Editing a minibinder for a MerR family regulator

The target is a MerR family transcriptional regulator from Aurantimonas, or possibly one domain of it: MNLAIGDLSRRTGVKIPTIRYYEEIGLLPAPPRSAGNRRLYGEAHLRRLGFVRHARELGFDIEAIRELLDLAGHPTRPCAKADEIATAHLADIDRKRSEEHTS

The starting design is a 73-residue minibinder: MSEEVRRYRRELVRLLRKLMKLEQALQESEDPEARREIRREIRETMKETKEALKRYREALEEEAEEEEEEEEQ

Predicted structure:
């Protein structure tokens, strides 16, 4: 599954500027890029953004959400951001992102 | 890290994994009745998560207070 940011926004109900804000502050990991240098979002981004949306609705502040996501992805602290959340995910992505002919 | 901190951390991780599965199920479901049930379960699980996070934070604070007292140099 590869979604453009507009598709991600429609499926989650989160507006594009908010999605970009969440990326900037580390709540959403940096997505891999397509051959056309556009951000591509997968199922993991869908689930995570939905979680953030619902947590915000129930009164979780940003710092609480960050703490929860850190635990879910990588329980190491204070850690490098998106790389840690995507460690298992990065194993799969690393093979594909390197399709620009490293092997 | 104390045993209490580790225990609450494991509980939080379990709850968060459940929430991620529920979010995926919600994204895949088109049946309105199923979607309502999934959202209700998300809310209930989020409430459990909020309580578990509170206890985890309390355990961390207790651990940090003990460490500061031991670092008297």
């Amino acid at each position: 599954m590869n979604l453009a940011i507009g598709d991600l926004s429609r499926r989650t109900g989160v507006k594009i500027p908010t999605i970009r804000y969440y990326e900037e502050i580390g709540l959403l990991p940096a997505p891999p890029r397509s051959a056309g240098n556009r951000r591509l979002y997968g199922e993991a981004h869908l689930r995570r953004l939905g979680f953030v949306r619902h947590a915000r609705e129930l009164g979780f502040d940003i710092e609480a959400i960050r703490e929860l996501l850190d635990l879910a992805g990588h329980p190491t602290r204070p850690c490098a951001k998106a790389d840690e959340i995507a460690t298992a995910h990065l194993a799969d992505i690393d093979r594909k992102r390197s399709e620009e002919h490293t092997s | 890290m104390s045993e209490e901190v580790r225990r609450y951390r494991r509980e939080l991780v379990r709850l968060l994994r459940k929430l991620m599965k529920l979010e995926q199920a919600l994204q895949e479901s088109e049946d309105p009745e199923a979607r309502r049930e999934i959202r209700r379960e998300i809310r209930e699980t989020m409430k459990e998560t909020k309580e578990a996070l509170k206890r985890y934070r309390e355990a961390l604070e207790e651990e940090a207070e003990e460490e500061e007292e031991e670092e008297e140099q």

The site is a mostly helical surface where the target's Phe51, Leu58, Phe60, Leu68 and Leu71 offer hydrophobic contacts, while its Glu43, Arg47, His54 and Glu67 offer polar ones. The binder lays two helices across it. Every structure and outcome here is computed, and none has been measured in the lab. Each mutant is made from, and compared with, the best design so far, which we call the baseline.

Is L16A a neutral change for predicted binding? No, it is beneficial. Leu16, on the binder's first helix, rests against the target's Phe51, Leu68 and Ala72, whereas alanine reaches only Ala72. Binder Met20 gains target His74, and binder Leu53 leaves target Leu68. A smaller side chain may let the helix settle more comfortably. L16A joins the baseline.

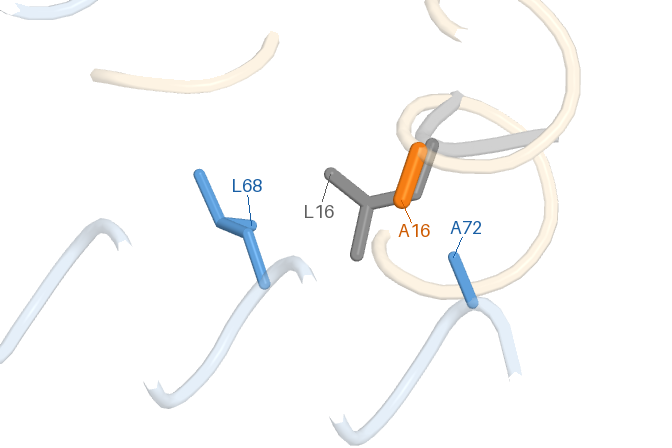
L16A, with the old side chain in gray, the new one in orange, and target Leu68 and Ala72 in blue. Here and below, any dashes link polar atoms that lie close in one sampled model; the text goes by what most predictions agree on, which may be fewer bonds.

Would R9Q be worth keeping? No, predicted binding declines. Arginine and glutamine at this first-helix position both lie against target Leu71, so the contacts don't explain the loss.

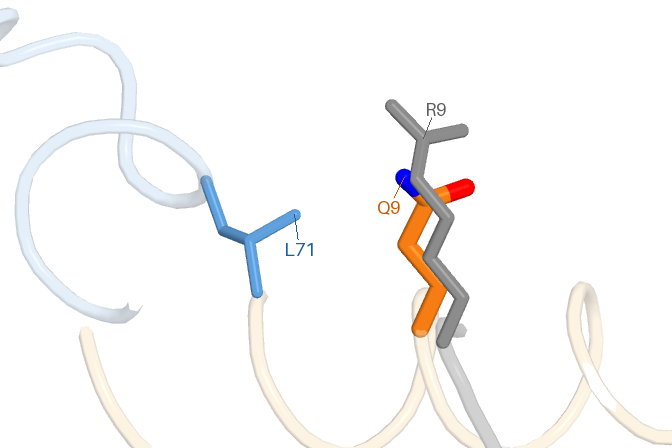
R9Q beside target Leu71.

Can R9M/Q24E be regarded as beneficial? No, it is predicted to be very detrimental. Binder Met9 keeps target Leu71 and adds Ala82 and Ala86, while binder Arg6 forms a salt bridge with target Asp83. Binder Glu24 still meets target Arg47, but Met20 loses the target's Arg47 and His74. The new contacts may come at the expense of the original fit.

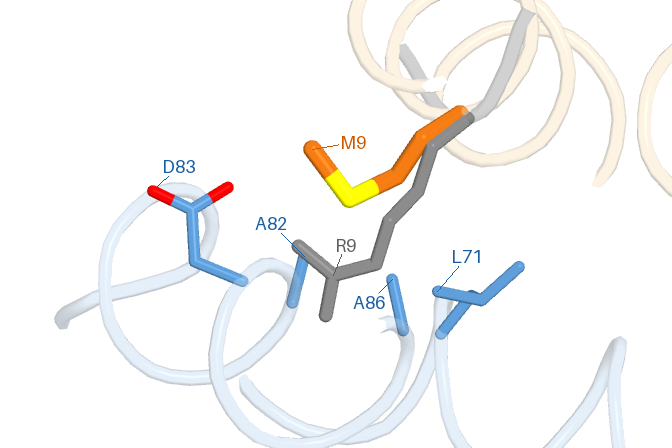
R9M with target Leu71, Ala82, Asp83 and Ala86.

Is L12I/Y56L predicted to improve on the baseline? No, it is a large step backward. In the baseline, binder Leu12 leans on target Leu71 and binder Tyr56 grazes target Glu67. The mutant cannot be placed on the target with confidence. Isoleucine branches near the backbone and may suit the helix less well, but either edit could be responsible.

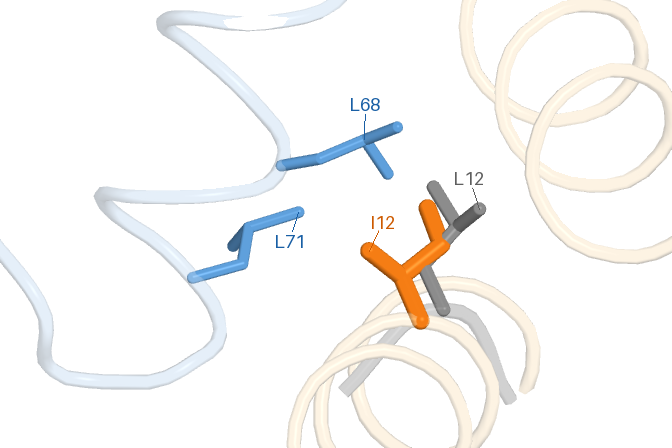
L12I, overlaid on the baseline pose, with target Leu68 and Leu71.

Does E23D/R43K gain or lose predicted affinity? It loses a great deal, and no reliable pose emerges. Binder Glu23 normally lies over target Gly50 and Phe51 and hydrogen-bonds to His54, while binder Arg43 touches target Leu58. Both edits preserve charge, which suggests that reach or shape matters. Aspartate, one carbon shorter, might fall short of the histidine.

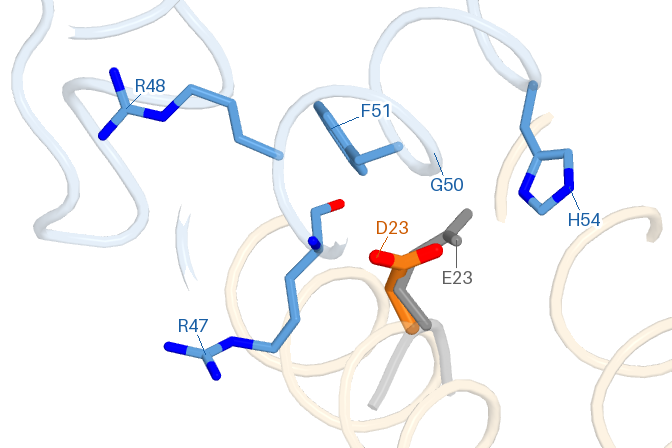
E23D with target Gly50, Phe51 and His54.

Is V13N/Y56L neutral? No, predicted binding is far worse, and the pose becomes uncertain. Binder Val13 covers target Leu71 in the baseline, a job for which polar asparagine is probably ill suited. However, this mutant again replaces binder Tyr56, which skims target Glu67, so the blame cannot be assigned.

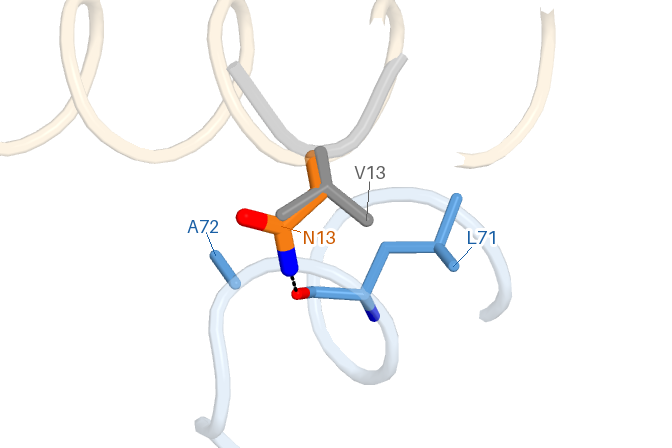
V13N beside target Leu71 and Ala72.

If L12G/E23K were adopted, would it be worth keeping? No, modelled binding falls sharply, leaving no dependable pose. Glycine removes the side chain that meets target Leu71 and tends to destabilize helices. Lysine reverses the charge of the residue that hydrogen-bonds to target His54. Either could plausibly unseat the binder.

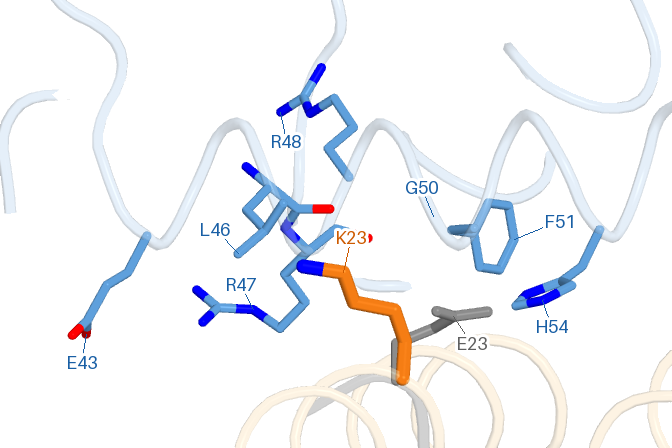
E23K, overlaid on the baseline pose, with target Arg47, Phe51 and His54.

Can A64W be counted as a help? No, it is predicted to be detrimental. Neither alanine nor tryptophan at this spot on the binder's second helix makes lasting contact with the target. Binder Met20 does lose target Arg47, but the contacts don't show how such a distant edit would cause that.

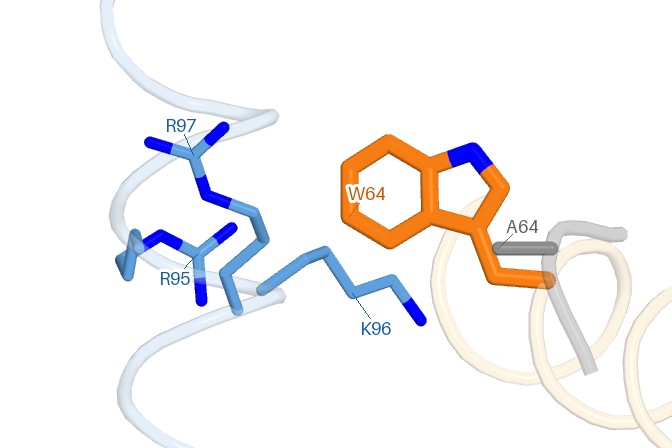
A64W with target Arg95, Lys96 and Arg97.

Is R43L/L53F predicted to be an improvement? No, it is roughly equal. Binder position 43 moves from target Leu58 to His54, and position 53 keeps target Ala64 while trading Phe60 for Glu67. Binder Glu23 and Gln27 gain hydrogen bonds to the target's backbone, but binder Arg57 loses its salt bridge to target Glu67. Gains and losses may cancel, and the baseline stands.

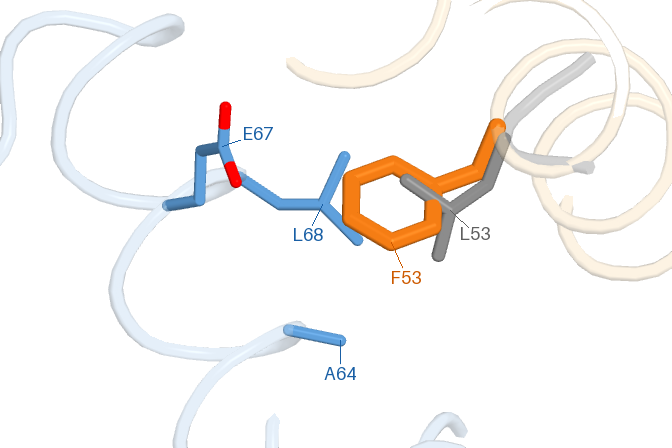
L53F with target Ala64, Glu67 and Leu68.

Does Q27N/E71A gain or lose predicted affinity? It gains. Binder Asn27 rests on target Leu46 as glutamine does, and binder position 71 has no stable contact before or after. Binder Gln24 now hydrogen-bonds to target Glu43, although binder Glu28 also comes near that like charge. The shorter asparagine may let its neighbor approach, but neither edit is tested alone. Both enter the baseline.

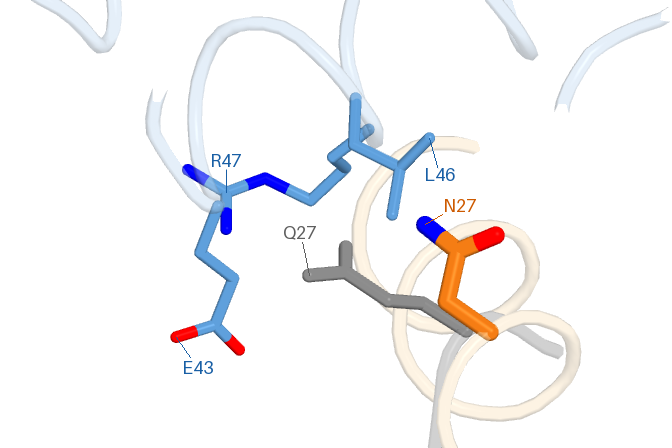
Q27N with target Glu43, Leu46 and Arg47.

Is R17Y/M20L neutral for predicted binding? No, it is highly detrimental. Binder position 17 only brushes target Ala72 either way, and Leu20 keeps methionine's contacts with target Arg47 and Phe51. Elsewhere, the binder's Gln24 and Lys47 lose their packing against target Glu43 and Leu58, respectively. These modest changes hardly account for so large a drop.

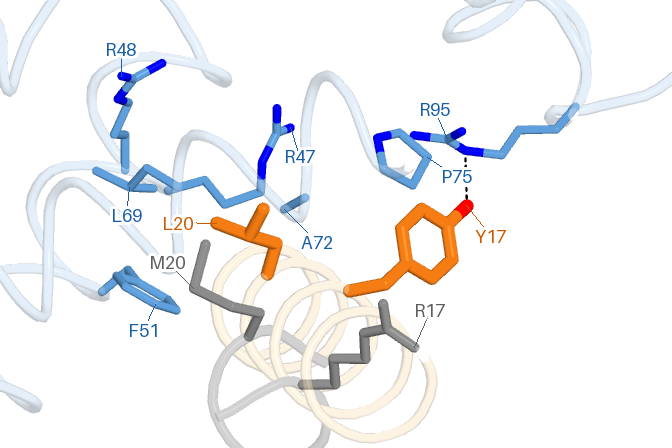
R17Y/M20L with target Arg47, Phe51, Leu69 and Ala72.

Would A16I/M20I be worth adopting? No, computed binding declines steeply. Where binder Ala16 lightly touches target Leu68 and Ala72, isoleucine presses on both and on Phe51. The pose shifts: binder position 20 loses target Phe51 and nearly loses Arg47, and Gln24 gives up its hydrogen bond to target Glu43. Bulk at 16 may prop the helix away, which would agree with L16A, though M20I could contribute.

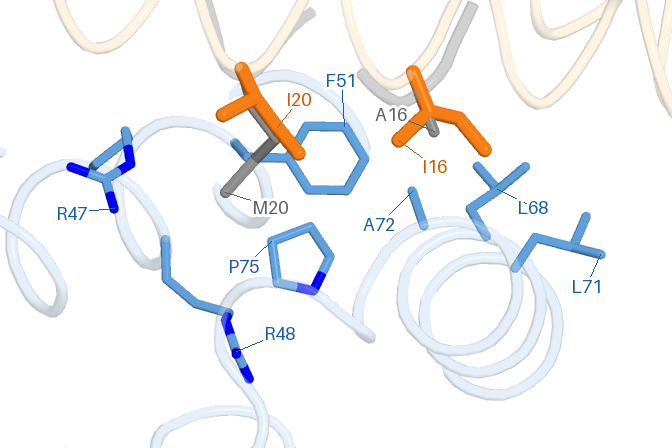
A16I/M20I with target Arg47, Phe51, Leu68 and Ala72.

Can Y8E/L53Y be regarded as beneficial? Yes, predicted binding improves. Binder Leu53 touches only target Ala64 in this baseline, while tyrosine adds Phe60 and a hydrogen bond to Glu67. A ring tipped with a hydroxyl seems well suited to this boundary between oily and charged surface. Binder Met46 loses target Phe51, and position 8 stays off the interface. L53Y is the likelier contributor, although it is not isolated, and both edits carry forward.

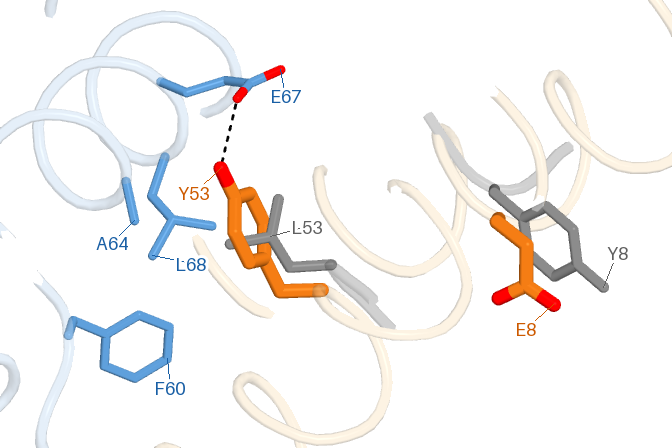
Y8E/L53Y with target Phe60, Ala64, Glu67 and Leu68.

Is R17Q/T49V expected to beat the baseline? No, it is a step backward. Binder Thr49 touches target Phe60 and Leu68, but valine, despite being more hydrophobic, keeps only Leu68. Binder position 17 stays on target Ala72, while Gln24 loses a hydrogen bond that it makes to target Arg47 in the current baseline. Either loss could matter.

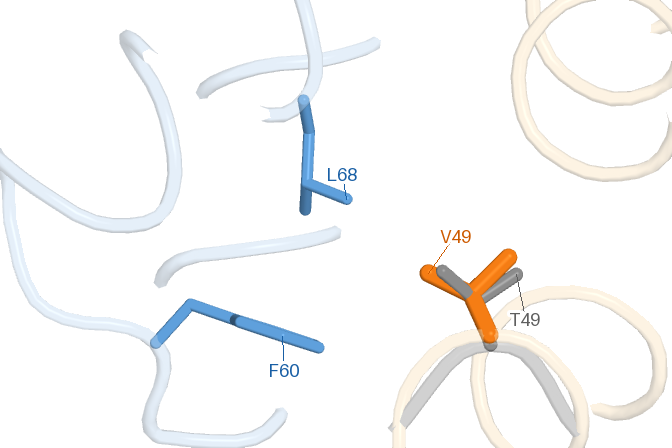
T49V beside target Phe60 and Leu68.

Does N27E gain or lose modelled affinity? It loses. The binder's new glutamate keeps target Leu46 and forms a salt bridge with Arg47, but it also sits against the target's negatively charged Glu43. Binder Gln24 loses its hydrogen bond to that same arginine. Repulsion and the lost bond probably outweigh the new bridge.

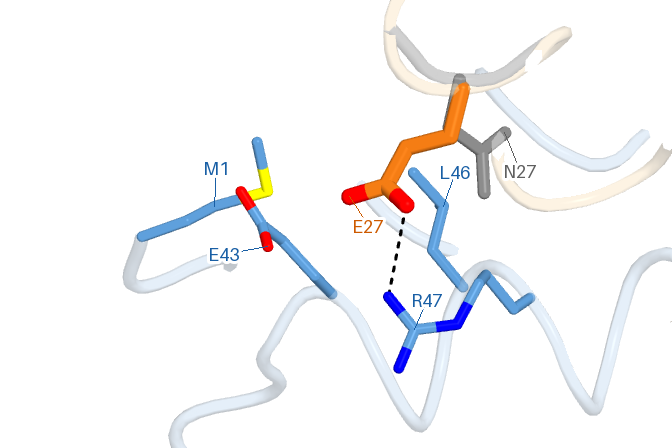
N27E with target Glu43, Leu46 and Arg47.

Is R9Q/E67A a neutral change? Yes, predicted binding is about the same, so the baseline stays. Binder position 9 still meets target Leu71, and the binder's own position 67 has no steady partner on the target either way. R9Q alone hurts an earlier baseline, so E67A may compensate, perhaps by restoring net charge, or the intervening edits may matter. The contacts don't settle it.

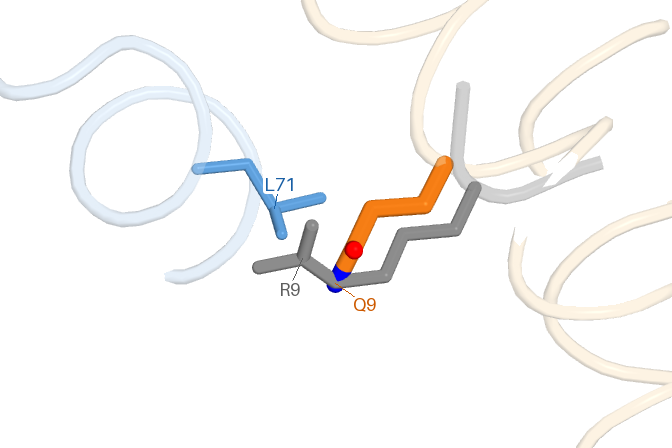
R9Q next to target Leu71.

If N27Y/I42A were adopted, would it earn its place? No, predicted binding drops a long way. Binder Tyr27 keeps target Leu46, reaches Met1 and hydrogen-bonds to Glu43. On the second helix, however, Ala42 scarcely reaches target His54, which isoleucine covers. Binder Glu23 also loses its bond to the backbone of target Phe51, and Thr49 leaves target Phe60. Gains at the edge seem unable to repay losses at the center.

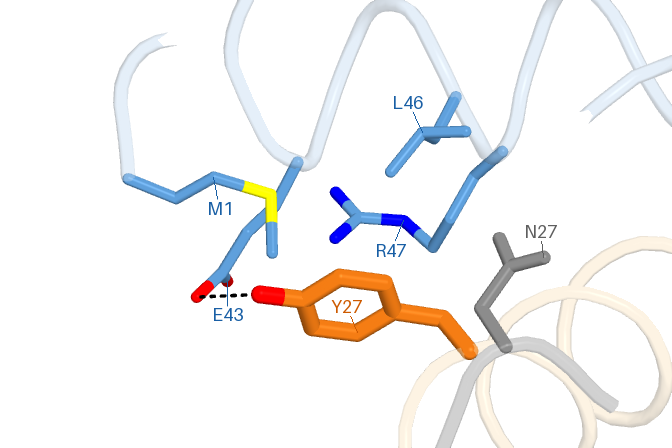
N27Y with target Met1, Glu43, Leu46 and Arg47.

Can L26Q/Y53G be called beneficial? No, it is predicted to do serious harm. Glycine gives up all of binder Tyr53's contacts with target Phe60, Ala64 and Glu67, and the salt bridge from binder Arg57 goes too. L26Q removes only a glancing contact with target His54, so the missing tyrosine is the stronger suspect.

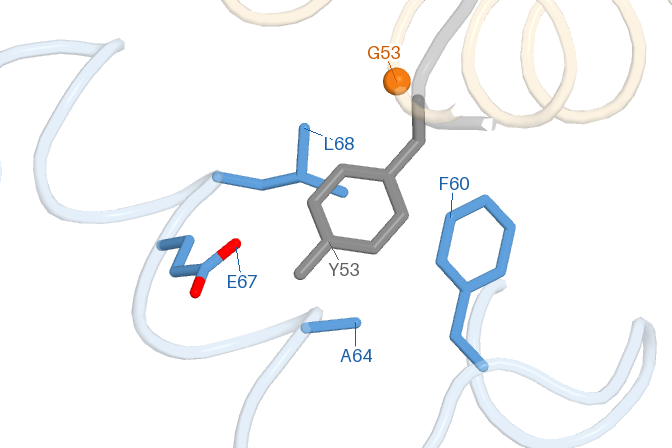
Y53G with target Phe60, Ala64, Glu67 and Leu68.

Is M20L alone predicted to be an improvement? No, it is roughly equal, and methionine stays. Leucine keeps target Arg47, Phe51 and His74 but misses Leu69. Binder Arg17 gains a hydrogen bond to the backbone of target Ala72, while binder Ala16 loses touch with that residue. This tolerance points toward R17Y as the trouble in R17Y/M20L, although the baselines differ.

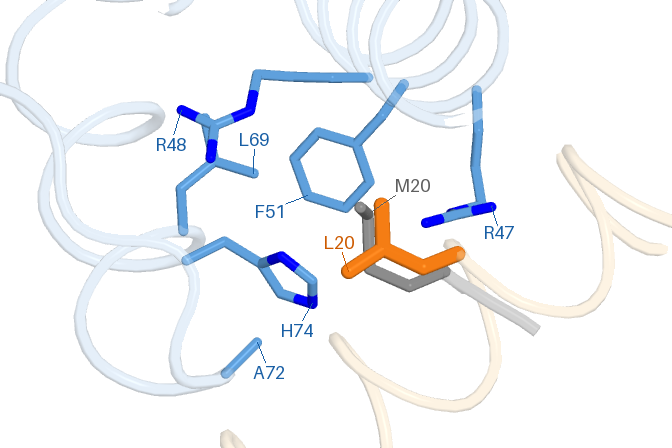
M20L with target Arg47, Phe51, Leu69 and His74.

The best design overall carries Y8E/L16A/Q27N/L53Y/E71A, has a confidently modelled interface, and is predicted to bind far better than the start: MSEEVRRERRELVRLARKLMKLEQALNESEDPEARREIRREIRETMKETKEAYKRYREALEEEAEEEEEEAEQ

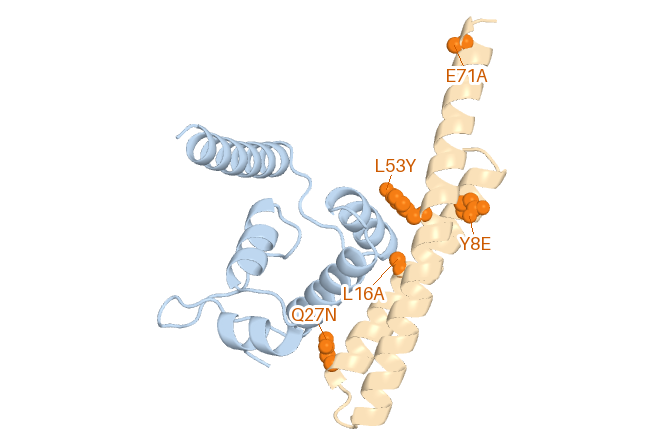
The final complex, with the target in pale blue, the binder in pale orange and the edited side chains as orange spheres.

So what does this target want? On the binder's first helix, the predictions favor a hydrophobic face with one small residue in it. Arg9, Leu12 and Val13 gather around target Leu71, Ala16 faces target Ala72, and Leu19 and Met20 cover target Phe51, with leucine also acceptable at 20. Polar side chains take over further along: Glu23 bonds to target His54 and the Phe51 backbone, Gln24 bonds to target Arg47, and a compact, neutral Asn27 rests on target Leu46.

On the second helix, the favored design has Ile42 against target His54, with Met46, Thr49 and Lys50 around target Phe60. Binder Tyr53 combines aromatic packing with a hydrogen bond to target Glu67, which also pairs with binder Arg57.

The predictions argue against bulk at binder position 16 and a negative charge at 27. Less certainly, because those edits come in pairs, they also argue against altering Leu12, Val13 or Glu23, or trimming Ile42 or Tyr53. Several mutants add contacts and still fare worse, so a new contact is best judged by what it costs the rest of the interface.